Designing an antibody Fv against an Escherichia coli helix-turn-helix regulator

This site on a helix-turn-helix transcriptional regulator from Escherichia coli poses a problem of mixed chemistry. Its helices and loops place acidic and basic side chains beside nonpolar ones, so a binder must cover greasy patches while accommodating charges that are costly to remove from water.

Target sequence: MNTNPNILTIREVAELTGISVGSIRRYIGKPDTNLFPMPFTERGKKLLWHRHEIEEWMNRPRGERLK

Starting Fv, heavy (VH) and light (VL) variable domains: VH: EVQLVQSGAEVKKPGSSVKVSCKASGGSFRSSYFSWVRQAPGQGLEWMGGYLVVLKRANYAQKFQGRVTITADESTSTAYMELSSLRSEDTAVYYCARSDLNSGSDSLGGLAGFEYWGQGTLVTVSS VL: DIQMTQSPSSLSASVGDRVTITCRASQSIYDFLNWYQQKPGKAPKLLIYDASNLQSGVPSRFSGSGSGTDFTLTISSLQPEDFATYYCQQDFSYPYTFGQGTKLEIK

Numbering is sequential along each chain. Binder residues carry VH or VL, and all others belong to the target. Every structure and outcome here comes from computation, with nothing measured in an assay. Each design is made from and compared with the working design, the best so far, which is initially the starting Fv.

1. What does VH p.Leu55Met + VL p.Tyr96Pro do? VH Leu55, in CDR-H2, lies against target Glu55, Met58 and Asn59. VL Tyr96, in CDR-L3, touches Pro61 and hydrogen-bonds to the Arg62 backbone. Prediction: The design ranks far lower and is set aside. No reliable pose emerges. Proline lacks tyrosine's reach and hydroxyl and may distort the loop, but either mutation could be responsible.

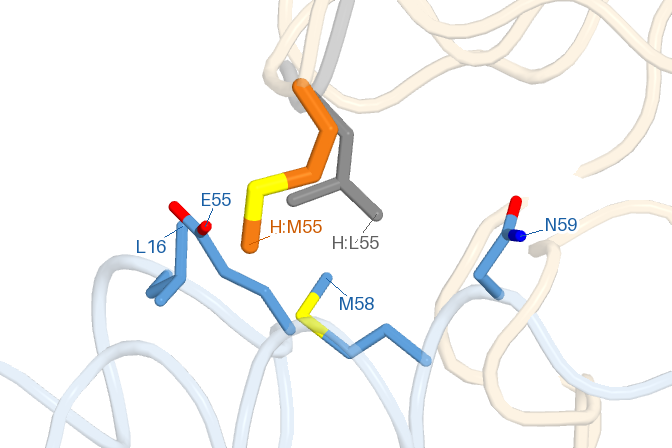
VH p.Leu55Met, laid onto the earlier pose, with the old side chain gray, the new one orange, and target Leu16, Glu55, Met58 and Asn59 blue. Here and below, any dashes link polar atoms that lie close in one sampled model; the text follows the consensus of the predictions, so the two can differ.

2. How does VH p.Leu101Tyr fare? This CDR-H3 leucine only grazes Leu16, Thr17, Gly18 and Met58. Prediction: Affinity is about unchanged, and the leucine stays. Tyrosine contacts Met58 and Arg65, hydrogen-bonding to the former's backbone and to the latter, while VH Asp106 gains a bond to Ser20. Other CDR-H3 contacts with Arg62 and Leu66 disappear, which may cancel the gains.

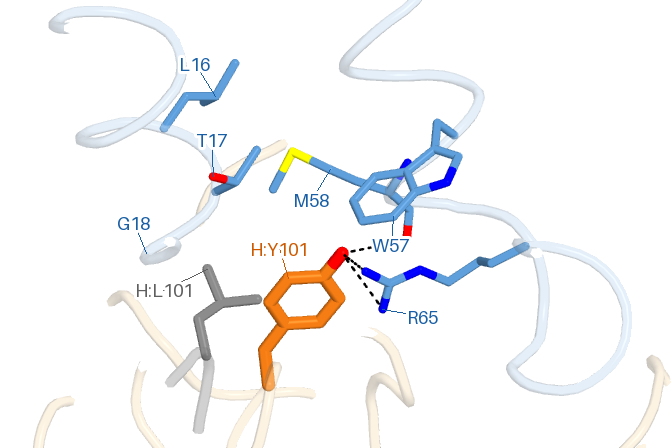
VH p.Leu101Tyr near target Leu16, Thr17, Gly18, Trp57, Met58 and Arg65.

3. What follows from VH p.Leu108Gly + VH p.Ala112Ser, both in CDR-H3? VH Leu108 rests against Leu66 and makes a backbone hydrogen bond with Arg65, while VH Ala112 just brushes Arg62. Prediction: The pair is expected to reduce affinity and is dropped. Serine hydrogen-bonds to Arg62, but glycine holds no lasting contact. Lost nonpolar surface and a looser loop may outweigh the new bond.

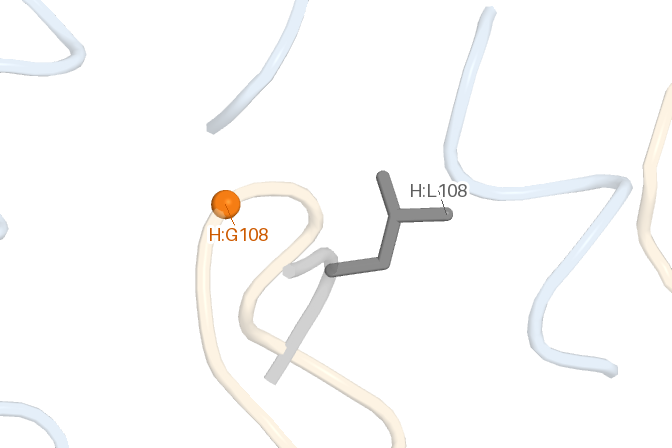
VH p.Leu108Gly, with the old binder laid onto the new pose and no target residue near enough to draw.

4. What is the effect of VH p.Ala112Asp + VL p.Tyr94Met? The alanine sits at the edge of Arg62, and the CDR-L3 tyrosine covers Arg60 and Pro61. Prediction: This design ranks lower and is not kept. Aspartate forms a salt bridge with Arg62, but methionine retains only Pro61, and VH contacts with target Asn59 and Leu66 vanish. The added charge pair apparently cannot offset these losses.

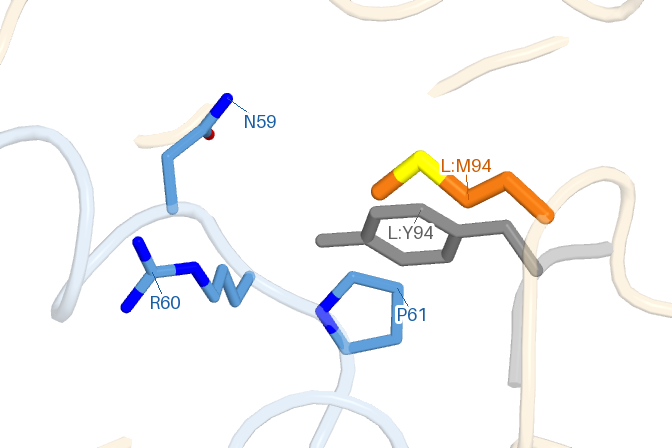
VL p.Tyr94Met beside target Asn59, Arg60 and Pro61.

5. What happens with VL p.Asp91Arg + VL p.Tyr96Lys? VL Asp91, in CDR-L3, lies against Arg62 and forms a salt bridge with it. VL Tyr96 engages Pro61 and the Arg62 backbone. Prediction: Modelled affinity is far lower, so neither is retained. The complex has no dependable pose. Positive charges beside Arg62 plausibly repel it, and the tyrosine ring is gone too.

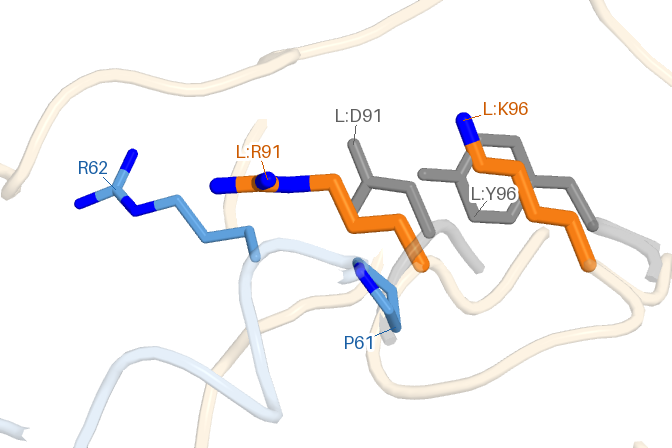
VL p.Asp91Arg + VL p.Tyr96Lys with target Pro61 and Arg62.

6. Where does VL p.Asp50Glu + VL p.Asp91Gln rank? Both aspartates, in CDR-L2 and CDR-L3 respectively, form salt bridges with Arg62. Prediction: It ranks about level, and the working design stands. Glutamate keeps its bridge and lies along the arginine, whereas glutamine hardly reaches it. VH Leu108 gains Trp57, while some contacts with Arg62 and Gly63 fade. The remaining acid may be enough for this arginine.

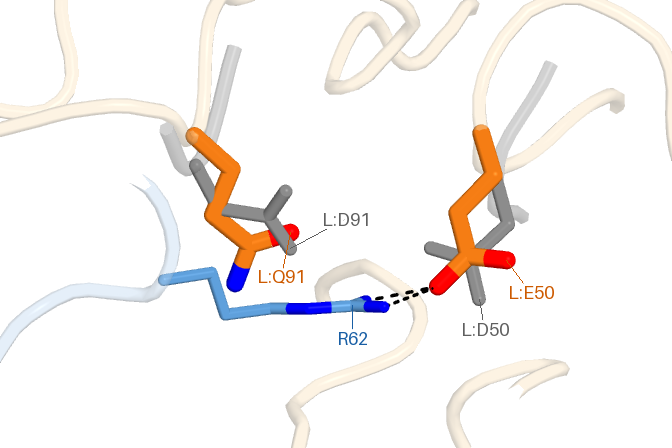
VL p.Asp50Glu + VL p.Asp91Gln around target Arg62.

7. What comes of VH p.Asn59Leu + VL p.Asp91Leu? VH Asn59, in CDR-H2, hydrogen-bonds to the target's own Asn59, and VL Asp91 pairs with Arg62. Prediction: Computed affinity falls sharply, and the design is discarded. The pose is too uncertain to read contacts from. Leucine can make neither polar interaction, but the cost of each mutation cannot be separated.

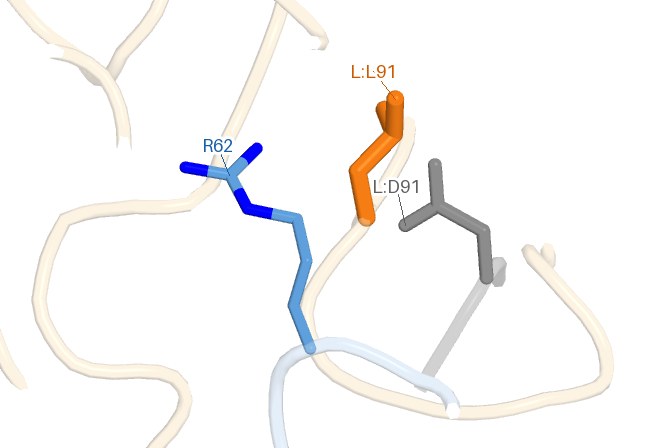
VL p.Asp91Leu next to target Arg62.

8. How does CDR-H3 respond to VH p.Asp106Gly + VH p.Leu108Met? The aspartate has a hydrogen bond to Ser23, a salt bridge with Arg26 and a backbone hydrogen bond with Tyr27. The leucine engages Arg65 and Leu66. Prediction: The ranking hardly moves, and neither mutation is adopted. Glycine makes no persistent contact, while methionine still meets Leu66. The aspartate's interactions may be worth little more than those it could make with water.

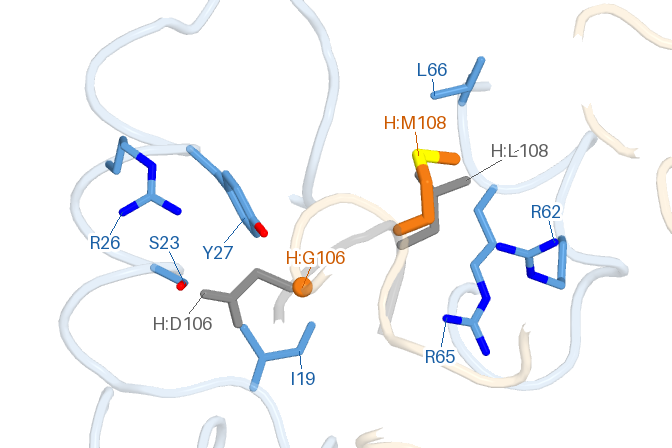
VH p.Asp106Gly + VH p.Leu108Met among target Ser23, Arg26, Tyr27, Arg65 and Leu66.

9. What does VL p.Phe32Leu do? This CDR-L1 ring lies across Arg62, Gly63 and Leu66. Prediction: Modelled affinity is higher, and this becomes the working design. Leucine touches only Arg62, but VL Tyr30 now meets Leu66 and VH Ser107 meets Tyr27. A smaller nonpolar side chain may let neighboring residues settle against the target.

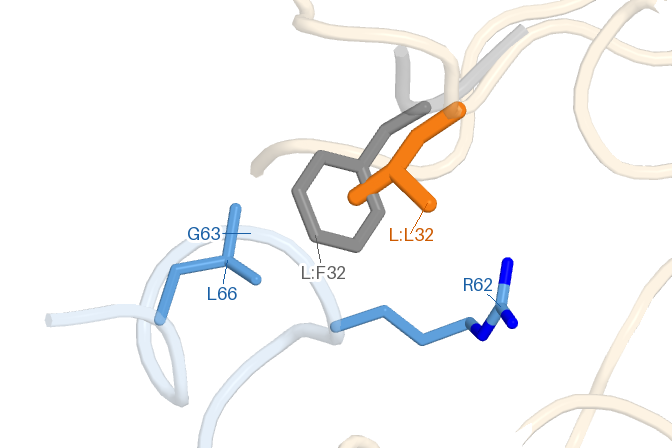
VL p.Phe32Leu with target Arg62, Gly63 and Leu66.

10. How does VH p.Asp106Gly + VL p.Tyr96Asp compare? In the new working design, VH Asp106 hydrogen-bonds to Ser23 and VL Tyr96 rests against Pro61. Prediction: It ranks far lower and is abandoned. Neither replacement holds a contact, the pose shifts, and CDR-H3 loses interactions with Tyr27, Arg62 and Arg65. Since the glycine was tolerated in design 8, albeit in a different background, losing the tyrosine is the likelier cause.

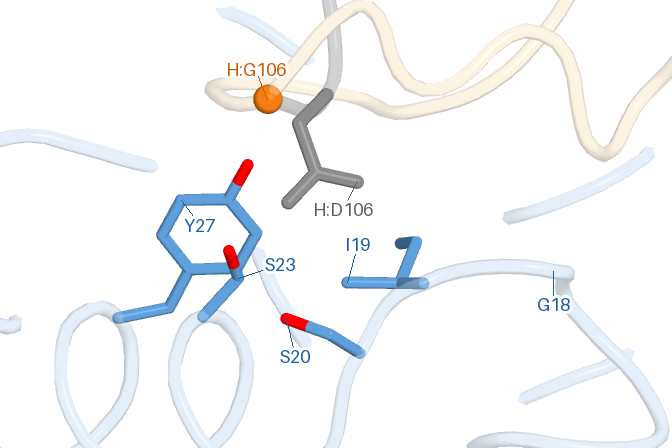
VH p.Asp106Gly near target Gly18, Ile19, Ser20, Ser23 and Tyr27.

11. What is the effect of VH p.Val54Ile? This CDR-H2 valine lightly touches Leu16 and Met58. Prediction: No real change in affinity is expected, and valine remains. Isoleucine makes fuller contact with Leu16, but the extra methylene probably buries too little surface to matter.

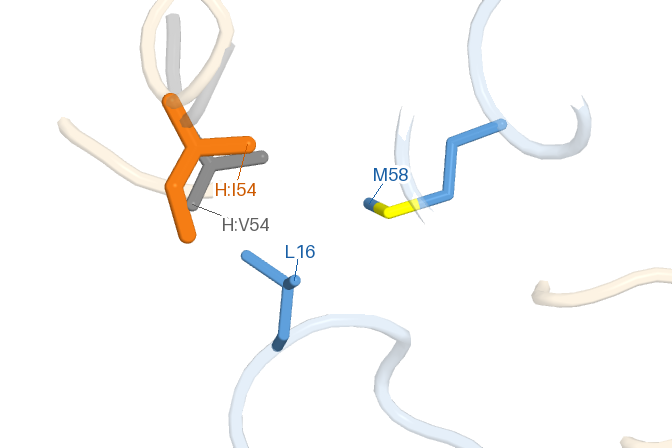
VH p.Val54Ile beside target Leu16 and Met58.

12. What happens with VH p.Tyr33Ala + VL p.Asp91Met? The CDR-H1 tyrosine has no stable target contact, while the aspartate forms a salt bridge with Arg62. Prediction: The pair is expected to enhance affinity, and both mutations enter the working design. Alanine makes no contact either, and methionine only skims Pro61 and Arg62. VH Leu108 moves from Leu66 to Tyr27 and Asn34, while VH Asp106 loses Ser23 and VH Ser107 loses its packing with Tyr27. A rearranged CDR-H3 or the removal of a partly buried charge might help, but neither mutation can be credited alone.

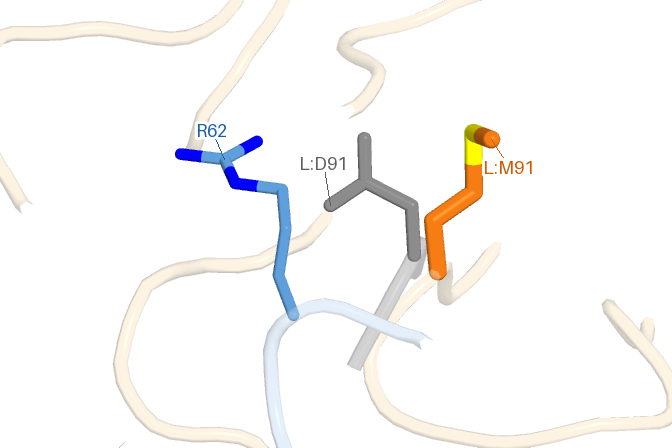
VL p.Asp91Met next to target Arg62.

13. Where does VH p.Asn102Gly + VH p.Ala112Ser rank? In CDR-H3, the asparagine hydrogen-bonds to the Thr17 backbone, and the alanine makes only glancing contact with Arg62. Prediction: The design ranks lower and is left behind. Glycine loses the bond, and serine engages Arg62 no more than alanine does. The missing Thr17 anchor is a plausible cause, though the serine also appears in the lower-ranked design 3.

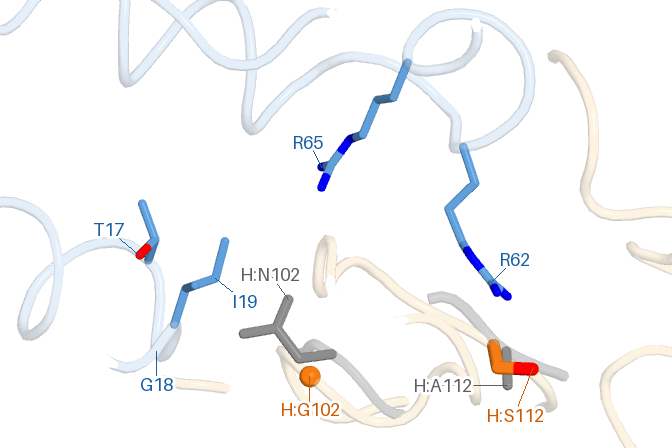
VH p.Asn102Gly + VH p.Ala112Ser with target Thr17, Gly18, Ile19, Arg62 and Arg65.

14. How does VH p.Gly109Asn fare? This CDR-H3 glycine sits at the fringe of Arg62 and Arg65. Prediction: Computed affinity stays about the same, so glycine is kept. Asparagine merely brushes Arg62, suggesting room for a side chain but little for it to bind.

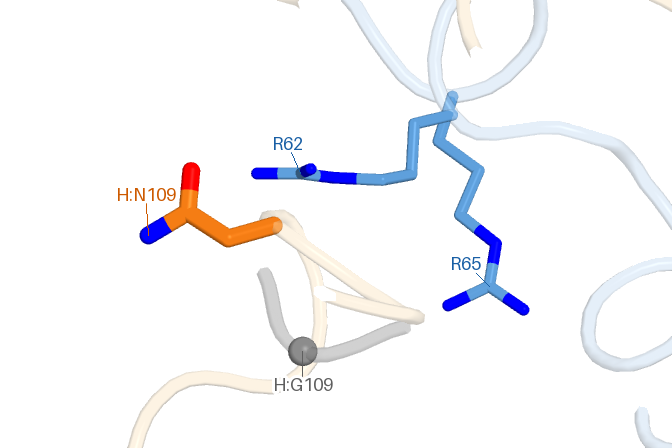
VH p.Gly109Asn near target Arg62 and Arg65.

15. What follows from VH p.Leu52Phe + VH p.Ser107Thr? The CDR-H2 leucine now only grazes target Met58 and Asn59, and the CDR-H3 serine makes a backbone hydrogen bond with Tyr27. Prediction: The pair ranks about the same and is not taken up. Phenylalanine presses against target Asn59 and threonine preserves the backbone bond, but VL Tyr96 loses Pro61. Gain and loss may balance.

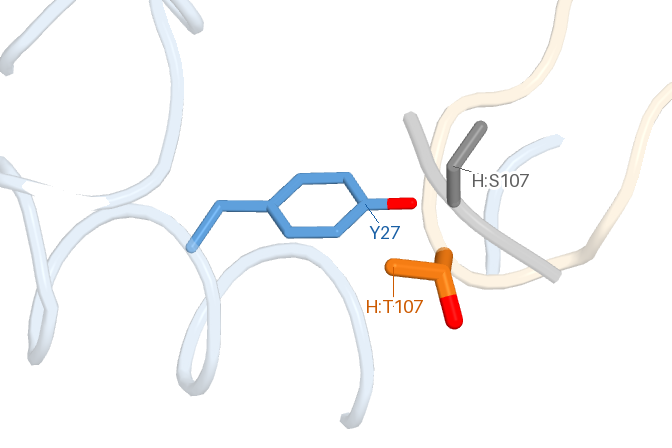
VH p.Ser107Thr beside target Tyr27, with the old binder laid onto the new pose.

16. What comes of VH p.Asn102Gly + VH p.Ser107Ile? The asparagine bonds to the Thr17 backbone, and the serine has its backbone bond with Tyr27. Prediction: Modelled affinity is lower, leaving the working design unchanged. Isoleucine keeps the bond and nestles against Tyr27 and Leu35. VH Leu108 trades Asn34 for Leu66, and CDR-L3 gains Glu64 and Lys67. Glycine again loses Thr17, a loss shared with design 13 that may outweigh the extra packing.

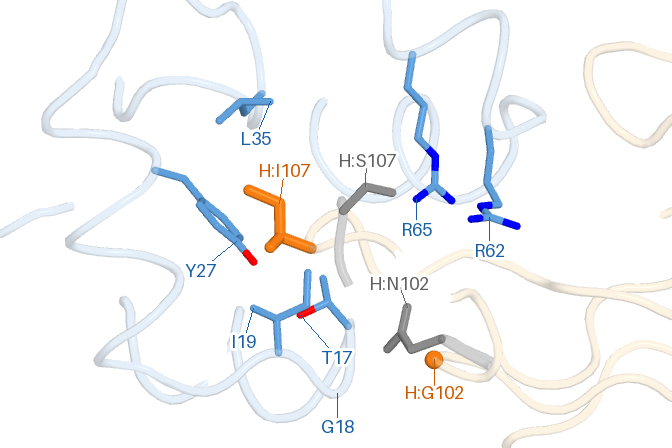
VH p.Asn102Gly + VH p.Ser107Ile with target Thr17, Gly18, Tyr27, Leu35, Arg62 and Arg65.

The best overall is design 12, which carries VH p.Tyr33Ala + VL p.Phe32Leu + VL p.Asp91Met. It ranks far higher than the starting Fv, and its predicted interface is moderately confident.

Final sequences: VH: EVQLVQSGAEVKKPGSSVKVSCKASGGSFRSSAFSWVRQAPGQGLEWMGGYLVVLKRANYAQKFQGRVTITADESTSTAYMELSSLRSEDTAVYYCARSDLNSGSDSLGGLAGFEYWGQGTLVTVSS VL: DIQMTQSPSSLSASVGDRVTITCRASQSIYDLLNWYQQKPGKAPKLLIYDASNLQSGVPSRFSGSGSGTDFTLTISSLQPEDFATYYCQQMFSYPYTFGQGTKLEIK

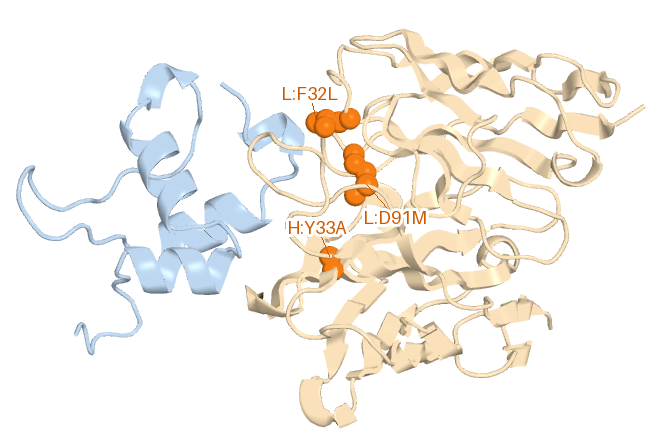
The whole final complex, with the target pale blue, the binder pale orange and side chains that differ from the start as orange spheres.

What does this target want from a binder? The predictions favor a close fit around Pro61, Arg62 and Gly63. An acid at VL 50, aspartate or possibly glutamate, pairs with Arg62, while VH Leu111 and VL Phe92 make backbone hydrogen bonds with Arg62 and Gly63 respectively. Leucine is preferred to phenylalanine at VL 32, with VL Tyr30 covering Leu66. Tyrosines at VL 94 and VL 96 cover Pro61. VL 91 need not be acidic: methionine is favored there when accompanied by alanine at VH 33.

On the heavy-chain side, the favored model places VH Leu55 against target Glu55, Met58 and Asn59, pairs VH Arg57 with Glu56, and bonds VH Asn59 to target Asn59. CDR-H3 supplies a hydrogen-bonding side chain at VH 102 for the Thr17 backbone, a backbone bond from VH 107 to Tyr27, and a sizeable nonpolar residue at VH 108 for Tyr27 and Asn34.

The predictions argue against replacing VL Tyr96, placing positive charges beside Arg62, reducing VH 102 or VH 108 to glycine, or putting serine or aspartate at VH 112, although all this evidence comes from paired mutations. Extra contacts at VH 54 or VH 101 bring no clear predicted benefit, so the models favor judging each new contact together with whatever it displaces.